Student: Before we look at any mutations, I'd like to understand the surface being covered. The target is a single-stranded DNA-binding protein, possibly just one domain of it, and the binder is a 64-residue minibinder.
Target sequence: MPGINKAILVGNICREPELRYLPGEIAVLNFMVATTEHIFKNGTPTEHTEKHSVIMWRNLAEIAYKQLRNGQLIYVEGKFRTRCAESKENIRSYHTEIVADHFKLLGRTKDFDTSVQPVREADAAR
Starting binder sequence: SREEQERTLREIHRLLHDFLRRLAAEIERKFGIPASVEPRVEGGVYMLWFSVGKVRWVLTLKAR

This is the structural model for those sequences.
């Protein structure tokens, strides 16, 4: 069965990017992107922040390492990767990361609100 | 600054439009379901209207 695995993020880098090399001179860049939304929790306005692990490989990793700094506003596009690790005690842990294939720096700070909403049939007829 | 903020909104809008265009094409190619995206800008509000079959969504960006 065909599928689609796409991820996009617009947010602030919240962990200084770390470049590593694996056997075979394979570059790997790791960093985190924070996304913050304003929600109501029990009638009280609250900020909710999610942090997302982002990985870049090879040439993209090296290019990004030269440009990315903690605090920058960034667009990231890629796919989800979930890996499973099992301890000696047979405890499974799952780690989800975004494997990026494209990015764009957007400056240092965002002052925007975003929303994604379904369009109802009545509103669409207008 | 206001000018810088607007420039950033336009860039985000452009990037998301390009992404959704490619996503719509892939949905149609893989599943045979009509899909499309239409960008709109009205009064400083940046929108992307996305359709898959009979289901429609709107993504909205605006200055805080």
């Amino acid at each position: 069965m065909p599928g689609i695995n796409k991820a996009i993020l617009v947010g602030n880098i919240c962990r200084e990017p770390e470049l590593r090399y694996l056997p075979g001179e394979i570059a790997v860049l790791n960093f985190m992107v924070a996304t913050t939304e304003h929600i109501f929790k029990n009638g009280t306005p609250t900020e909710h922040t999610e942090k997302h692990s982002v990985i870049m490989w090879r040439n993209l990793a090296e290019i990004a390492y030269k440009q990315l700094r903690n605090g920058q506003l960034i667009y990231v596009e890629g796919k989800f990767r979930t890996r499973c690790a099992e301890s000696k005690e047979n405890i499974r842990s799952y780690h989800t990361e975004i494997v990026a294939d494209h990015f764009k720096l957007l400056g240092r700070t965002k002052d925007f609100d975003t929303s994604v909403q379904p369009v109802r049939e009545a509103d669409a007829a207008r | 600054s206001r000018e810088e903020q607007e420039r950033t909104l336009r860039e985000i809008h452009r990037l998301l439009h390009d992404f959704l265009r490619r996503l719509a094409a892939e949905i149609e190619r893989k599943f045979g379901i009509p899909a499309s995206v239409e960008p709109r800008v009205e009064g400083g509000v940046y929108m992307l209207w996305f359709s898959v079959g009979k289901v429609r969504w709107v993504l909205t960006l605006k200055a805080r």
Which part of the target does the binder sit on?

Tutor: It covers a largely greasy surface with charges scattered around it. The target's Ile4, Ile8, Val10, Leu106 and Phe112 offer hydrophobic contact, while Lys6, Glu77, Lys104 and Asp113 offer charge. The binder uses two elements. Its first helix lies across the greasy area, with Leu9, Ile12, Phe19, Leu23, Ile27 and Phe31 facing the target. Its third strand runs beside target residues 113 to 119, joined to them by backbone-to-backbone hydrogen bonds, and the chain ends at Arg64, close to the target's His38, Asp111 and Asp113. Keep in mind that the structures and the outcomes are both computed: each effect comes from comparing interface scores on predicted models, and nothing here has been measured.

Student: Then take the first candidate, built on the starting design. It has two mutations near the end of strand 3: arginine in place of Lys62 and leucine in place of Ala63. What happens?

Tutor: The pair is predicted to be neutral, so the starting design remains the best design so far. Lys62 makes a backbone-to-backbone hydrogen bond with the target's Asp113, and Arg62 keeps it. Ala63 lies lightly against the target's Asp111 and Phe112, and Leu63 does no more than that. One positive side chain has replaced another, and the larger leucine finds no new partner, which probably explains the lack of change.

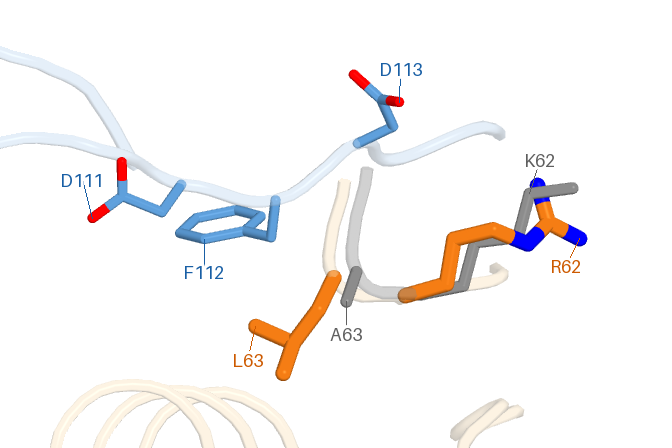
Close-up of arginine in place of Lys62 and leucine in place of Ala63, with the old side chains gray, the new ones orange, and target residues Asp111, Phe112 and Asp113 blue. Dashes in these pictures mark polar contacts in a single prediction; the text goes by what most predictions agree on, which may be fewer bonds.

Student: Next, leucine in place of Phe19, in the middle of helix 1. Both are hydrophobic, so does the swap matter?

Tutor: It matters a great deal: the candidate is expected to be a much weaker binder, and the mutation is not kept. Phe19 rests against the target's Lys6, Ile8 and Glu77. Leu19 still reaches Ile8 and Glu77 but loses Lys6, and the salt bridge between the binder's Glu26 and that same lysine disappears too. A likely reason is size, since leucine is smaller than phenylalanine and covers less of the surface.

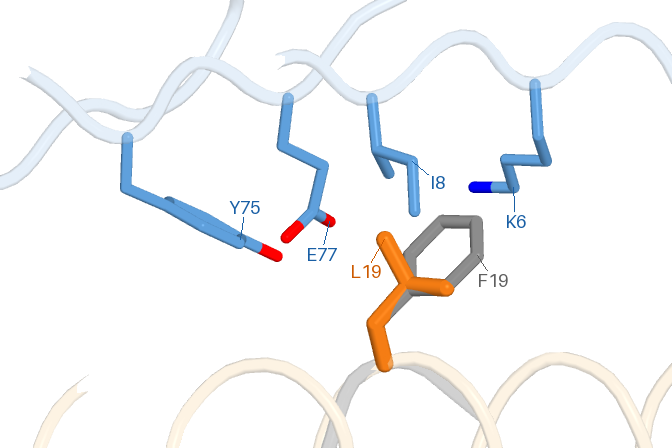
Close-up of leucine in place of Phe19, with target residues Lys6, Ile8, Tyr75 and Glu77.

Student: You mentioned Glu26, further along the same helix. What if valine takes its place in the starting design?

Tutor: The predicted effect is negative, so Glu26 stays. The glutamate does two jobs: it touches the target's Ile4 and forms a salt bridge with the target's Lys6. Val26 keeps the first and cannot do the second, because it has no charge. Losing that ionic partner is the probable cause.

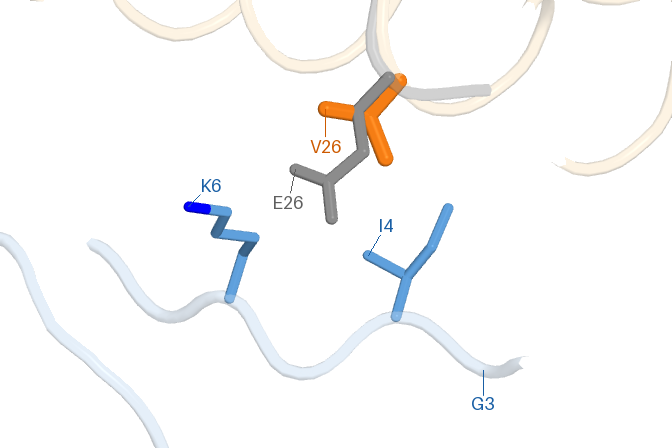
Close-up of valine in place of Glu26, with target residues Gly3, Ile4 and Lys6.

Student: Now the last residue of the chain. How does tyrosine in place of Arg64 fare?

Tutor: It ranks far lower, and the starting design is still the one to build on. Arg64 is one of the busiest residues in the interface. It hydrogen-bonds to the target's His38 and to the backbone of Phe112, forms a salt bridge with Asp113, and shares a backbone-to-backbone hydrogen bond with Asp111. The model cannot place Tyr64 with any certainty, so we can't say what it touches. What is certain is that tyrosine lacks the positive charge that suits an acidic corner of the target, and that may account for much of the drop.

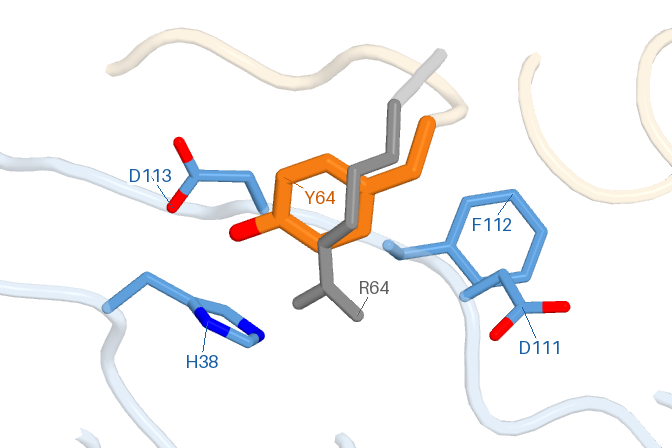
Close-up of tyrosine in place of Arg64, with target residues His38, Asp111, Phe112 and Asp113.

Student: Arg56 is another arginine, this time in strand 3. Suppose glutamine replaces it?

Tutor: This mutation is predicted to be harmless, though it brings no gain and is not carried forward. Arg56 pairs with the target's Val119 through a backbone-to-backbone hydrogen bond and also lies against that valine. Gln56 does both. Since Val119 is uncharged, the arginine's charge probably has little to do here.

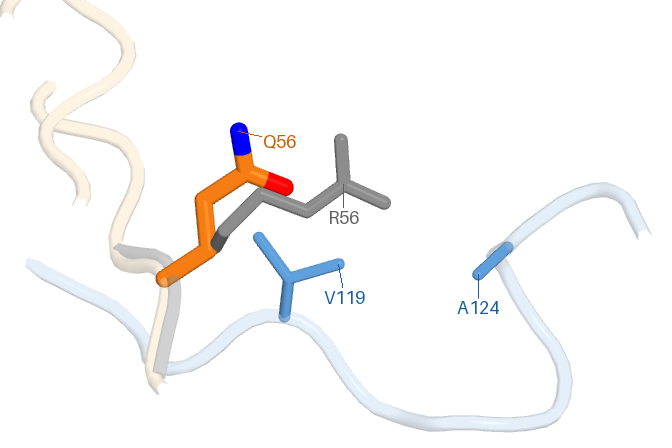
Close-up of glutamine in place of Arg56, with target residues Val119 and Ala124.

Student: Back to helix 1, near its start: tyrosine in place of Leu9. Does an aromatic ring do well there?

Tutor: No, this candidate is expected to be a weaker binder, and Leu9 is retained. Leu9 sits against the target's Phe112. Tyr9 leaves that residue and only grazes Ser115 and Val116. Nearby contacts go as well: the binder's Ile12 loses Phe112, Arg56 loses Val119 and Leu61 loses Thr114. Tyrosine is bulkier than leucine and carries a polar group, so it may simply not fit in the leucine's place.

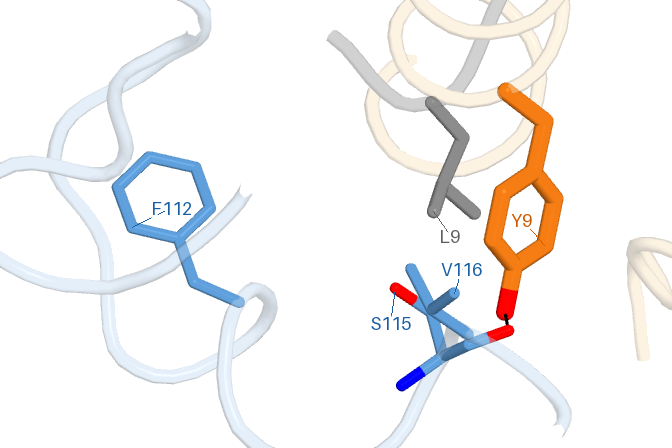
Close-up of tyrosine in place of Leu9, with target residues Phe112, Ser115 and Val116.

Student: We saw arginine at position 62 earlier. What about a greasy residue, leucine in place of Lys62, on the same starting design?

Tutor: That one is predicted to be deleterious, and the best design so far doesn't change. Lys62's backbone-to-backbone hydrogen bond with the target's Asp113 is lost, leaving Leu62 with only a faint contact to that residue. Arginine kept both the bond and the positive charge. Leucine has no charge to offer an aspartate, which probably contributes.

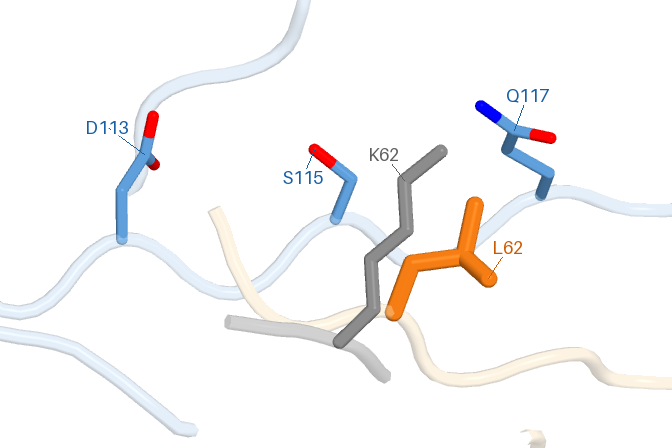
Close-up of leucine in place of Lys62, with target residues Asp113, Ser115 and Gln117.

Student: Here is another double candidate, with both mutations in helix 1: serine in place of Gln5 and glutamate in place of Arg14. How does it rank?

Tutor: It ranks higher, and it becomes the best design so far. Gln5's side chain hydrogen-bonds to the backbone of the target's Asp111. Ser5 instead touches Thr109 and hydrogen-bonds to the backbone of Lys110. The binder's Thr8, itself unchanged, now hydrogen-bonds to the backbone of Arg108 and touches Thr109. Position 14 has no lasting contact with the target before or after. The new contacts cluster around Ser5, perhaps because a small polar side chain suits this loop, but the two mutations came together, so the credit can't be divided.

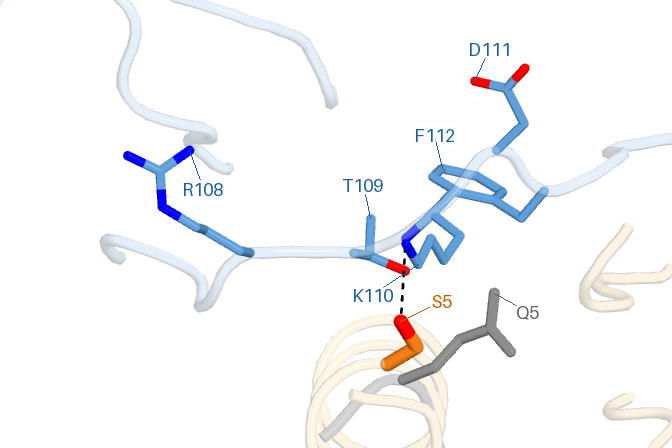
Close-up of serine in place of Gln5, with target residues Arg108, Thr109, Lys110, Asp111 and Phe112.

Student: So we now build on the design with Ser5 and Glu14. What does histidine in place of Glu11 do to it?

Tutor: The predicted effect is negative, and Glu11 stays. In the current design, Glu11 forms a salt bridge with the target's Lys104 and lies against Leu106. His11 keeps the leucine but loses the lysine, as expected when a negative charge is removed. The recently gained contacts vanish too: Ser5 no longer reaches Thr109 or the backbone of Lys110, and Thr8 loses its hydrogen bond to Arg108.

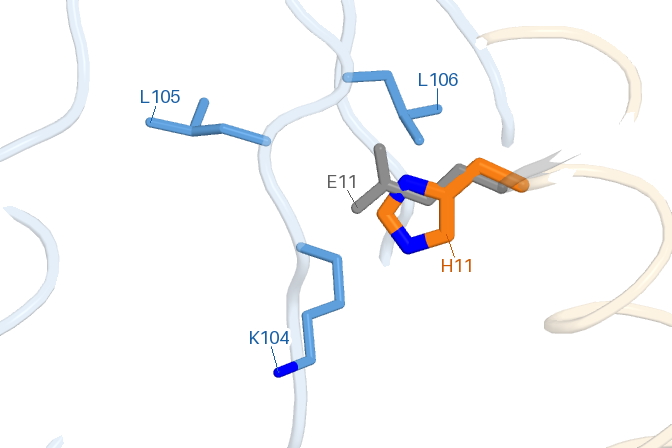
Close-up of histidine in place of Glu11, with target residues Lys104, Leu105 and Leu106.

Student: Next comes a pair in two different elements: serine in place of Glu4 in helix 1, and phenylalanine in place of Leu59 in strand 3. Is it any better?

Tutor: Together they are predicted to be harmful, so neither is kept. Glu4 lightly touches the target's Gly107 and Arg108, and Ser4 touches only the arginine. Leu59 contacts Thr114 and Val116, while Phe59 keeps just the valine. Elsewhere, Ser5 loses its hydrogen bond to the backbone of Lys110, and Leu61 loses its contact with Phe112. The larger ring at position 59 may be a poor fit, but nothing here separates its effect from that of Ser4.

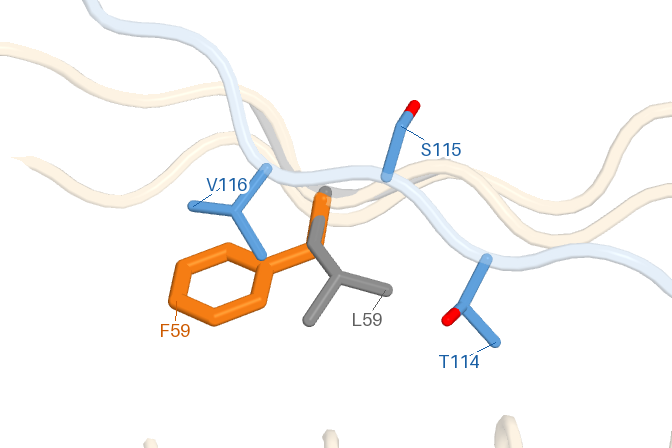
Close-up of phenylalanine in place of Leu59, with target residues Thr114, Ser115 and Val116.

Student: Arginine in place of Lys62 was first tried alongside a second mutation. What does it do alone, in the current best design?

Tutor: On its own it is predicted to be neutral, and Lys62 remains. The backbone-to-backbone hydrogen bond with the target's Asp113 is intact, and the binder's Leu23 picks up a contact with Lys6 that doesn't shift the ranking. The simplest reading is that either positive side chain suits a position beside an aspartate.

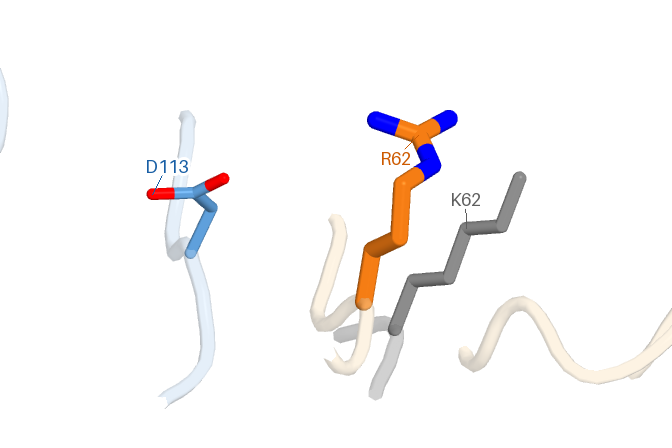
Close-up of arginine in place of Lys62, with target residue Asp113.

Student: And the other half of that early pair, leucine in place of Ala63, also alone?

Tutor: This time the mutation is predicted to be beneficial, and Leu63 joins the best design so far. Ala63 only brushes the target's Asp111 and Phe112. Leu63 brushes those two and also reaches Thr109 and Lys110, though all of these contacts are light. A longer hydrophobic side chain can cover more surface, which may be the source of the gain. The earlier pair showed no benefit, but it was built on a design without Ser5 and Glu14, so the setting may matter.

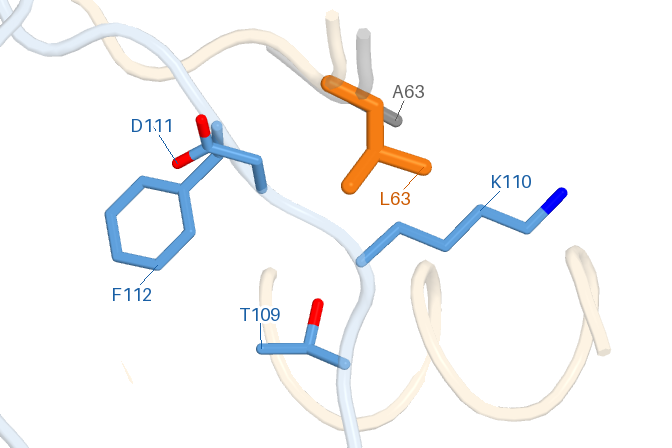
Close-up of leucine in place of Ala63, with target residues Thr109, Lys110, Asp111 and Phe112.

Student: Now the very start of helix 1, with a reversal of charge: glutamate in place of Arg2.

Tutor: This candidate is expected to be a stronger binder and becomes the best design so far. Arg2 has no stable partner on the target, whereas Glu2 forms a salt bridge with Lys110. Opposite charges attract, so a negative side chain is the natural match for that lysine.

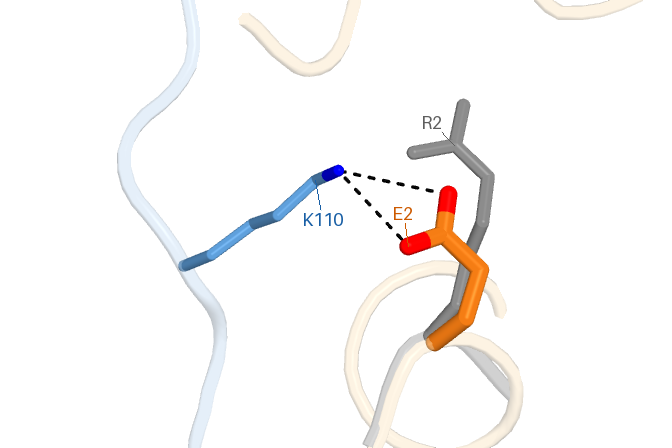
Close-up of glutamate in place of Arg2, with target residue Lys110.

Student: What about serine in place of Glu28, also in helix 1?

Tutor: It is predicted to be neutral, and Glu28 is left in place. Neither the glutamate nor the serine has a lasting contact with the target, so a mutation here has little at the interface to disturb.

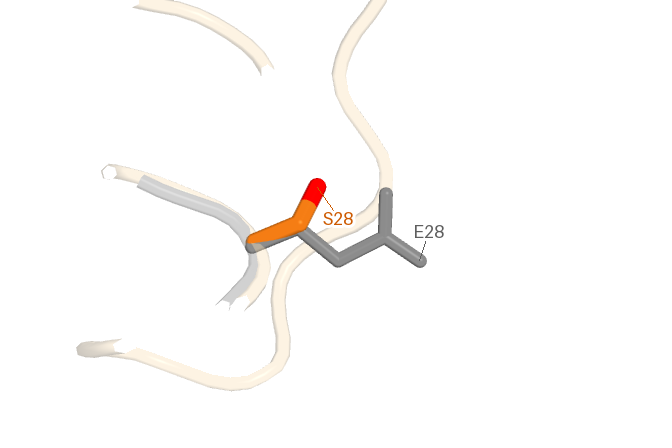
Close-up of serine in place of Glu28, with no target residue close enough to be drawn.

Student: Let me return to Leu9. Tyrosine was large; asparagine is closer to leucine in size, but polar. How does it do?

Tutor: It is also expected to be a weaker binder, so Leu9 stays. Asn9 gains a hydrogen bond to the target's Thr109 but gives up the contact with Phe112. At the chain's end, Arg64 gains a hydrogen bond to His38 and loses its salt bridge with Asp111. Both replacements at position 9 are more polar than leucine and both lose Phe112, so a purely hydrophobic side chain seems to be what this spot favors.

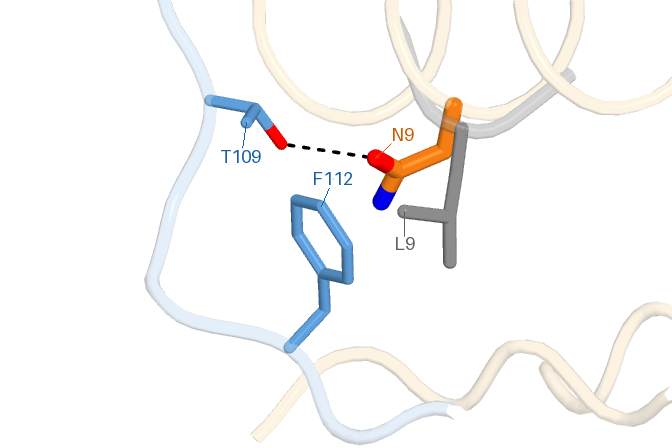
Close-up of asparagine in place of Leu9, with target residues Thr109 and Phe112.

Student: And tyrosine in place of Trp49, in strand 2?

Tutor: The mutation is predicted to be harmless, and Trp49 is kept. Both residues lie against the target's Val119, and the binder's Ser5 gains a contact with Lys110 without any change in rank. Either aromatic ring appears to serve.

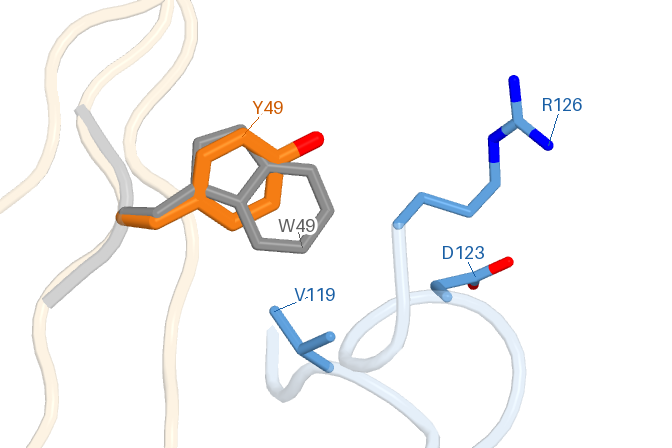
Close-up of tyrosine in place of Trp49, with target residues Val119, Asp123 and Arg126.

Student: Where does that leave us?

Tutor: That was the last candidate. The best design overall is the one carrying Glu2, Ser5, Glu14 and Leu63, and it is predicted to be a far stronger binder than the starting design.
Final binder sequence: SEEESERTLREIHELLHDFLRRLAAEIERKFGIPASVEPRVEGGVYMLWFSVGKVRWVLTLKLR

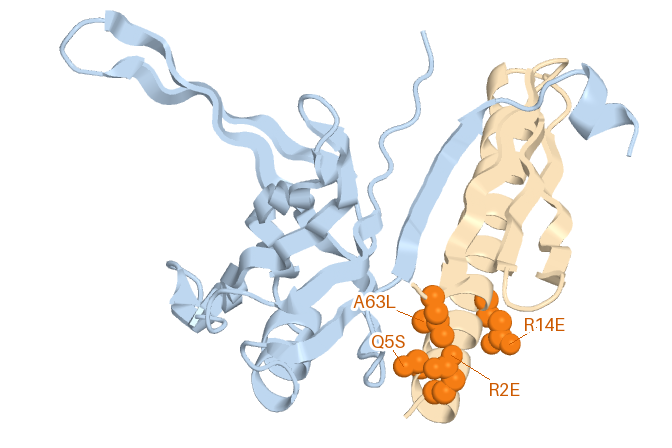
The whole final complex, with the target pale blue, the binder pale orange, and the side chains that differ from the start shown as orange spheres.

Student: So what does this target want from a binder?

Tutor: The predictions favor a helix with a hydrophobic face and charges placed to match the target's own. Phe19 should stay a large aromatic, since even leucine costs a lot, and Leu9 should stay hydrophobic to meet Phe112. Around that face, the target's lysines call for negative side chains: Glu2 for Lys110, Glu11 for Lys104 and Glu26 for Lys6. At the other end of the interface the charges reverse. Arg64 looks hard to replace beside Asp111 and Asp113, and position 62 accepts lysine or arginine but not leucine.

Some lessons are less firm. Ser5 seems to suit the loop around Thr109 and Lys110, but it was tested only together with Glu14. Leu63 helps in the later design, not in the early pair. Leu59 is probably best left alone, though its only test included a second mutation. Positions 28, 49 and 56 tolerated the one change tried at each, so they offer some freedom. What the predictions warn against is removing a charge that has an opposite partner, shrinking Phe19, or putting a polar side chain where Leu9 meets Phe112.